Biochemist: The target is the Rieske (2Fe-2S) protein from Acinetobacter, or possibly one domain of it: MQAHSLISWSSLKPLQPAYALAVNVDLMVLRLEDDDAEQVVVMYGRCQHRGALMADAHIQGDKIVCGLHGSHYIYKTGINPRYLNKNLQKFKAWGRERSGFCRFRRN

The starting nanobody, numbered sequentially along its chain, is: QVQLVESGGGSVQAGGSLRLSCAASGVTFKLLLMGWFRQAPGKQREFVAAIVRYNGTTYYADSVKGRFTITRDNAKNTMYLQMDSLKPEDTAVYYCNAVLRDRGYNNIIYWGQGTQVTVSS

Predicted complex (target, then binder):
């Protein structure tokens, strides 16, 4: 699958969900703290319950929490441990390249 | 081929204890999470507990917090559910599950066959 540029790296703040649109898919981009081996997480950007934007969600511990109905997803995996059929697809992603963009690969 | 082998189910009086085990074999992809769901007759399957492989974080349904404890043995790809202070409403078939990530970055969910837990008053 082809790699795509999403958003400038400098526009991302650690642990602040950000919105990106690529290949007609709403995405949530989450820059991790600089000491994390995984620099950035990219996942499908709509909560499975009612379609709320995950970029508007908040971080609580190791979870991202949808504000509309409080659905919880483990942000490093996209897994909702309570509702396994409602996980958010995580994509392979990487940040801080020579280009200065966050990039991802669609599955 | 991934297989989940469950053990430890059975019958017990209210207030009693049981310990469930679930061993994953044939794991060739990255194991992310293991957990338990349960289903009583005529009801939807509901979440019970889960444990994240990489950091040991646990999640519990509110109805079991303080009574059930999930633990893991990463070397054996095995998790355990200690169930204490059992109540008749805990009666259900308990299903082990595992979530793996394949090379295409897809999550794959495997389920065990289920084990009956019966709690009599």
């Amino acid at each position: 699958m082809q790699a795509h540029s999403l958003i400038s790296w400098s526009s991302l703040k650690p642990l602040q969900p950000a919105y990106a649109l690529a290949v007609n898919v709403d995405l949530m981009v989450l820059r991790l703290e600089d000491d994390d081996a995984e620099q950035v997480v990219v996942m499908y950007g709509r909560c499975q319950h009612r379609g709320a934007l995950m970029a508007d969600a908040h971080i609580q511990g190791d979870k991202i929490v949808c504000g509309l109905h409080g659905s919880h997803y483990i942000y490093k995996t996209g897994i909702n441990p309570r509702y396994l059929n409602k996980n958010l697809q995580k994509f392979k992603a990487w940040g801080r390249e020579r280009s200065g963009f966050c990039r991802f690969r669609r599955n | 081929q991934v297989q989940l082998v469950e053990s430890g189910g059975g019958s017990v009086q209210a207030g009693g204890s049981l310990r469930l085990s679930c061993a994953a074999s044939g794991v060739t992809f990255k194991l992310l999470l293991m957990g338990w769901f349960r289903q009583a007759p005529g009801k939807q399957r509901e979440f019970v507990a889960a444990i994240v492989r990489y950091n040991g974080t646990t999640y519990y349904a509110d109805s079991v917090k303080g009574r059930f404890t999930i633990t893991r043995d990463n070397a054996k790809n095995t998790m355990y559910l200690q169930m204490d202070s059992l109540k008749p409403e805990d009666t259900a078939v308990y299903y082990c599950n595992a979530v793996l990530r394949d090379r295409g970055y897809n999550n794959i969910i495997y389920w065990g066959q289920g084990t009956q837990v019966t709690v009599s008053s």

Where does it sit?

Structural biologist: Against target loops that include D62, T77, I79, P81, R82, L84 and K90, and strands carrying K63, H72, I74 and K92. All structures and outcomes here are a model's predictions, and none is measured.

Biochemist: The first round is L33V, in the nanobody's CDR1, where leucine only grazes target I74 and P81. What happens?

Structural biologist: Predicted binding is about the same, so the start remains the best design so far. Valine rests on target I79, apparently trading one small hydrophobic contact for another.

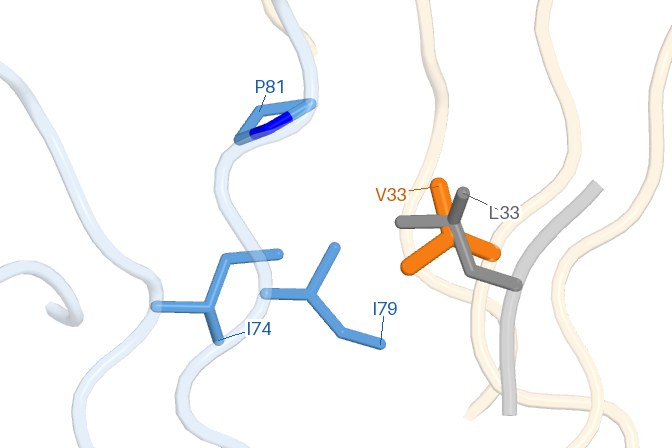
L33V near target I74, I79 and P81, with the old side chain gray, the new one orange and target residues blue. Each close-up shows one of several predicted models, with close polar atoms joined by dashes; the text follows the consensus of the predictions, so the two can differ.

Biochemist: What about N97T with G104T, in CDR3? N97 lies against target L84, and G104 brushes target N107.

Structural biologist: The model sees little change, and neither is kept. Both threonines repeat the old contacts, while binder R101 gains a hydrogen bond to the backbone of target T77.

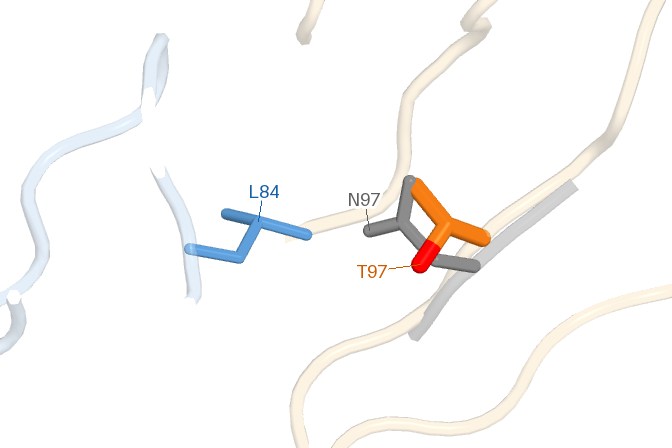
N97T beside target L84.

Biochemist: And Y59N, in CDR2? Tyrosine hydrogen-bonds to target D62 and leans on K63, I74 and P81.

Structural biologist: It is expected to bind about as well, and is left behind. Asparagine hydrogen-bonds to target K63 and still touches P81, while binder T57 meets target D62, perhaps compensating for the ring.

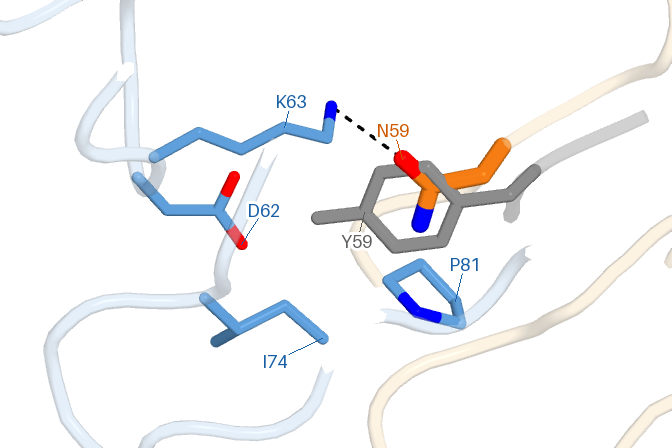
Y59N among target D62, K63, I74 and P81.

Biochemist: Next is the nanobody's N107L, in CDR3. The asparagine hardly reaches target T77, I79 and N87.

Structural biologist: This is predicted to boost binding greatly, and becomes the best design so far. Leucine packs against target I79 and N87, and binder L33 also meets I79. A nonpolar side chain probably buries that isoleucine better than an amide can.

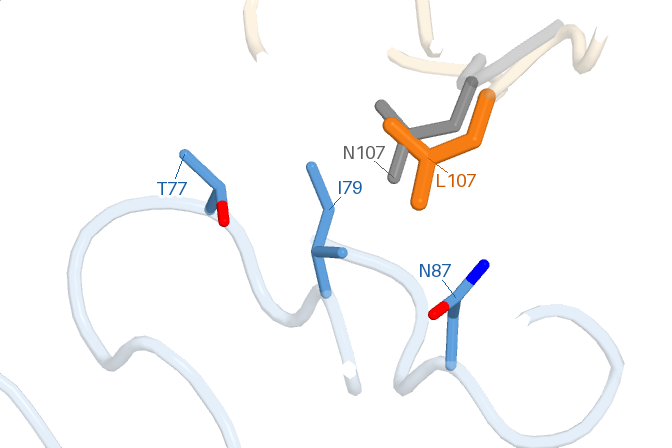
Binder N107L with target T77, I79 and N87.

Biochemist: How does V52P fare? That CDR2 valine just skims target I74.

Structural biologist: It is far less likely to bind, by the model, and is discarded. No reliable pose emerges. So light a contact hardly explains that, but proline lacks an amide hydrogen and may distort CDR2's backbone.

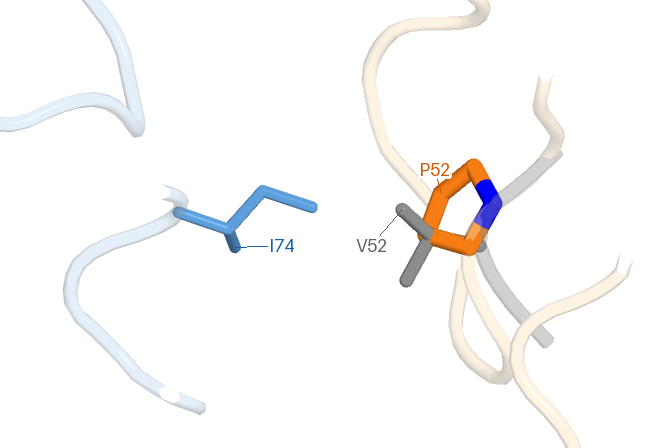
V52P near target I74, with the variant laid onto the earlier design's pose.

Biochemist: Now N97I with Y105V. N97 touches target L84, while Y105, in CDR3, lies along target K90, F91 and K92 and makes a backbone hydrogen bond with Q89.

Structural biologist: The pair is predicted to impair binding and is dropped. Isoleucine still touches target L84, but binder W111 no longer does. Valine keeps target K90 and F91, losing K92 and the Q89 bond. Either replacement could be responsible.

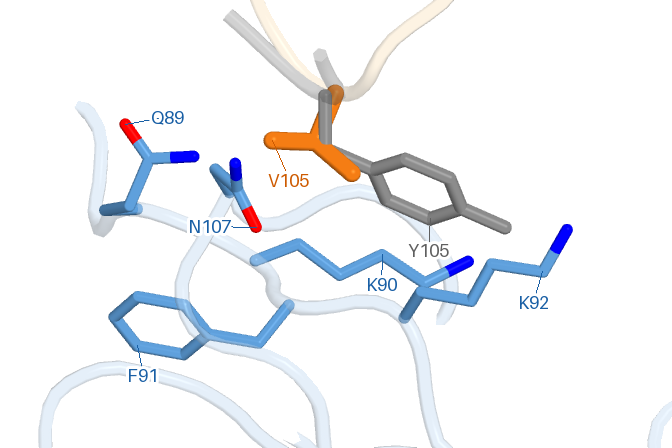
Y105V beside target Q89, K90, F91 and K92.

Biochemist: What of Y59T with L107F? Y59 contacts target D62, K63, I74 and P81, and L107 sits on target I79 and N87.

Structural biologist: That is expected to be a much weaker binder, so both are rejected. Threonine hydrogen-bonds to target K63 and touches P81 and R82. Phenylalanine keeps leucine's partners, but binder Y105 loses its hold on target Q89 and K90. The ring may displace CDR3, though this round cannot separate the replacements.

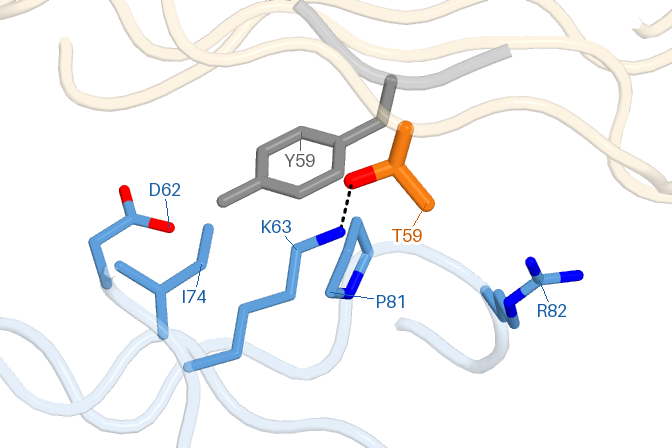
Y59T among target D62, K63, I74, P81 and R82.

Biochemist: And Y54R, where the CDR2 tyrosine rests on target K76 and T77?

Structural biologist: The variant is predicted to bind more weakly and is set aside. That packing disappears, and arginine's positive charge lands near target K76, probably causing repulsion.

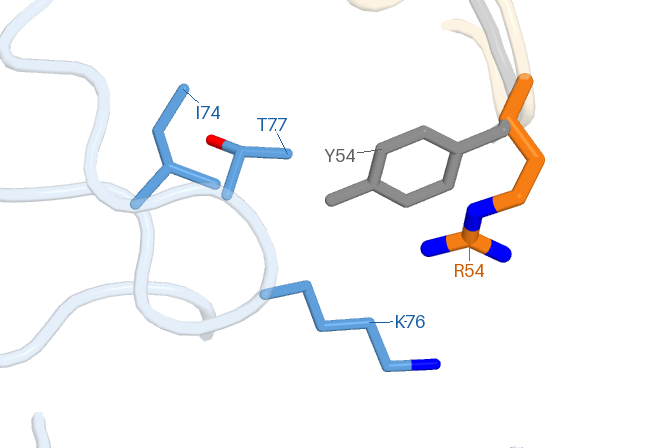
Y54R near target I74, K76 and T77.

Biochemist: R103T replaces a CDR3 arginine with no lasting target contact. Does it matter?

Structural biologist: Predicted binding hardly moves, and arginine stays. Threonine finds no steady partner either, which likely explains the indifference.

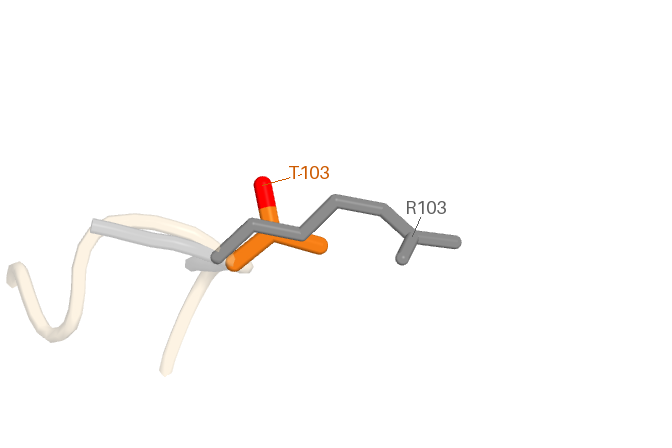
R103T, with no target residue close enough to be drawn.

Biochemist: Then Y59E, replacing the tyrosine that meets target D62, K63, I74 and P81?

Structural biologist: It is predicted to bind more tightly, making it the best design so far. Glutamate forms salt bridges with target K63 and R82 and hydrogen-bonds to H72. A negative charge seems to suit these basic neighbours better than the neutral side chains tried.

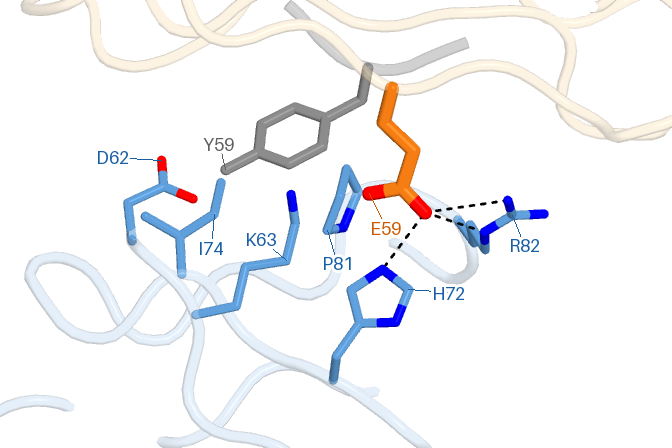
Y59E with target D62, K63, H72 and R82.

Biochemist: What about R53V with G104N? R53, in CDR2, has no stable partner, and G104 grazes target N107.

Structural biologist: Binding is expected to be essentially unchanged, so neither carries forward. Valine also lacks a partner. Asparagine gains a backbone hydrogen bond with target N107, and binder L33 meets target P81, without evident benefit.

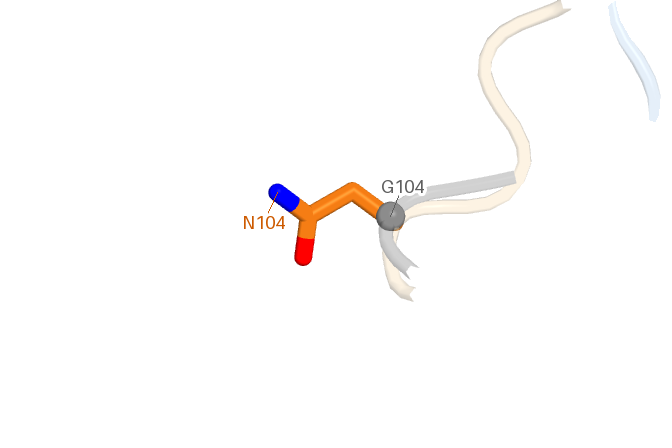
G104N, with no target residue near enough to be drawn.

Biochemist: And R101G with G104N? R101, in CDR3, sits near target K90, and G104 still brushes target N107.

Structural biologist: Together they are predicted to improve binding, giving a new best design so far. Glycine makes no steady contact, and asparagine only skims target Q89, K90, K92 and N107. Relief of repulsion from K90 is plausible, since the previous pair containing G104N made no difference, but R101G is not tested alone.

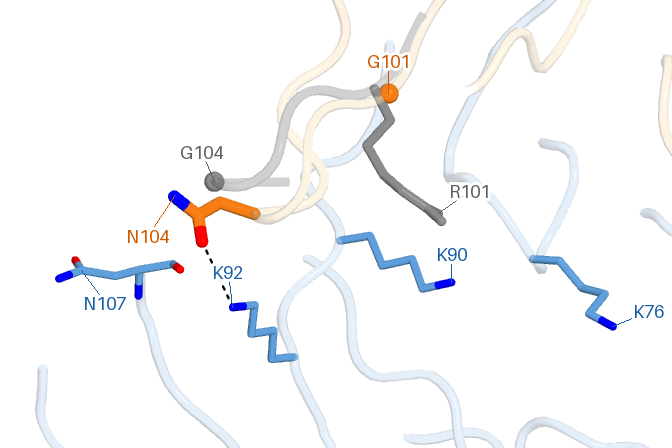
G104N and R101G near target K76, K90, K92 and N107.

Biochemist: Next come V52T and E59Y. V52 now packs against target I74, while E59 pairs with target R82 and hydrogen-bonds to H72.

Structural biologist: This design is less likely to bind, by the model, and goes no further. Tyrosine recovers its earlier contacts but gives up the salt bridge, and binder N55 loses its hydrogen bond to target D62. Threonine scarcely reaches target I74. The result fits a preference for glutamate, though both replacements may contribute.

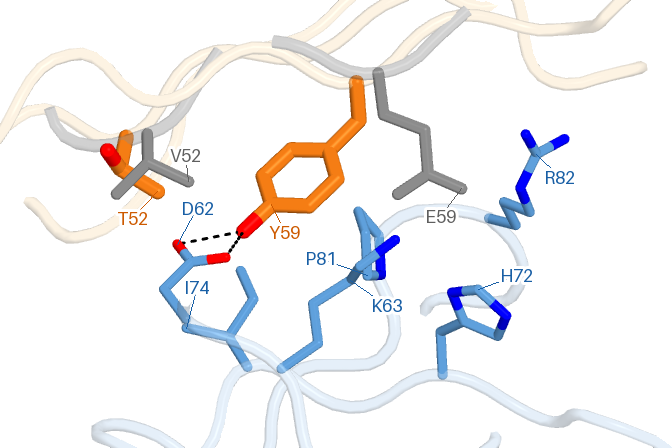
E59Y and V52T among target D62, H72, I74 and R82.

Biochemist: How about L32R with V99W? L32, in CDR1, covers target T77 and I79, and V99, in CDR3, covers target I79 and L84.

Structural biologist: They are predicted to diminish binding sharply and are abandoned. The pose shifts, and neither new residue holds a contact. Binder E59 loses target H72, and binder N97 loses target L84. Charge, bulk or both probably disrupt the hydrophobic patch.

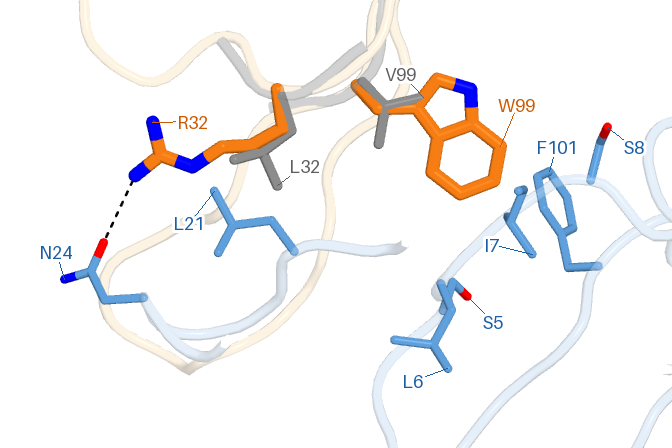
V99W and L32R with the old binder laid onto the new pose, showing target residues including L6, I7, L21 and F101.

Biochemist: And Y105G, removing the ring along target K90, F91 and K92, next to the backbone bond with Q89?

Structural biologist: A weaker binder is expected, so tyrosine stays. Glycine barely reaches target Q89 and K90, and the bond is gone. The ring probably supplies packing and steadies the backbone.

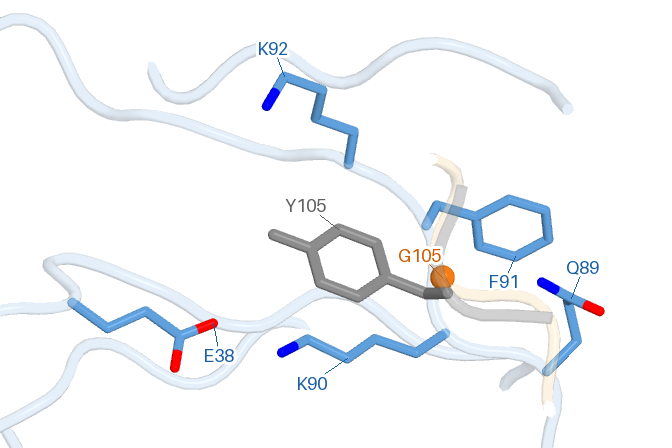
Y105G beside target Q89, K90, F91 and K92.

Biochemist: What does L107F do alone, replacing the leucine on target I79 and N87?

Structural biologist: It is predicted to impair binding, and leucine is retained. Phenylalanine keeps both partners and adds target T77 and G78, so lost contacts don't explain this. The larger, flat ring may simply fit less comfortably.

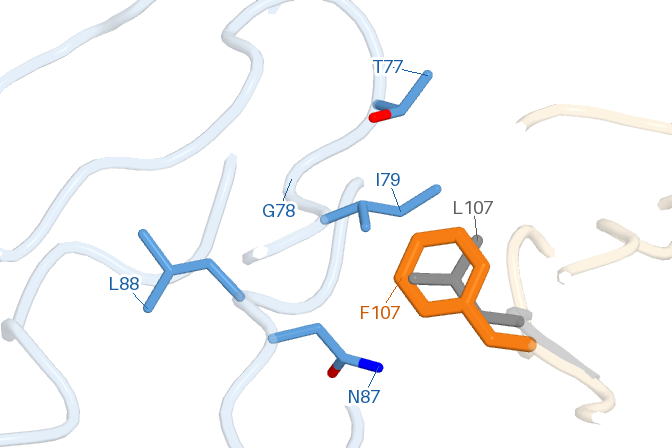
L107F with target T77, G78, I79 and N87.

Biochemist: Which design is best overall?

Structural biologist: The one carrying Y59E, R101G, G104N and N107L, expected to be a far stronger binder than the start, with a confidently modelled interface: QVQLVESGGGSVQAGGSLRLSCAASGVTFKLLLMGWFRQAPGKQREFVAAIVRYNGTTEYADSVKGRFTITRDNAKNTMYLQMDSLKPEDTAVYYCNAVLGDRNYNLIIYWGQGTQVTVSS

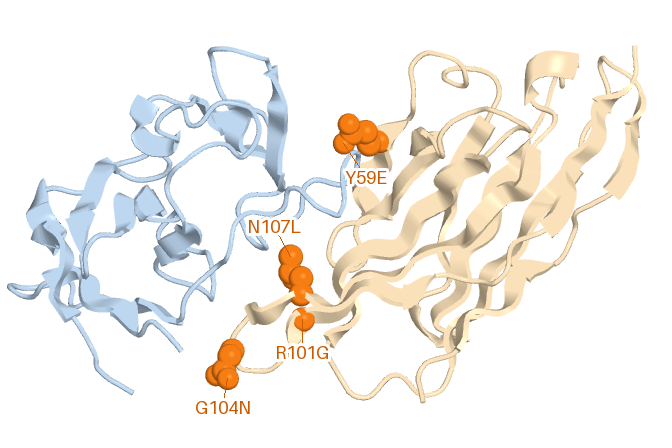
The final complex, with the target pale blue, the binder pale orange and side chains differing from the start as orange spheres.

Biochemist: So what does this target want from a binder?

Structural biologist: The predictions favor moderately sized nonpolar side chains over target I79 and L84, especially leucine at binder 107, alongside L32 and V99. Framework F37, F47 and W111 also cover the target's P81, R82 and L84, though they are never varied. Binder 59 does best as glutamate, facing target R82 and H72, and tyrosine suits 54 and 105, where it lies against target lysines. The predictions argue against proline at 52, phenylalanine at 107, arginine at 32 combined with tryptophan at 99, and positive charge beside target K76 and probably K90.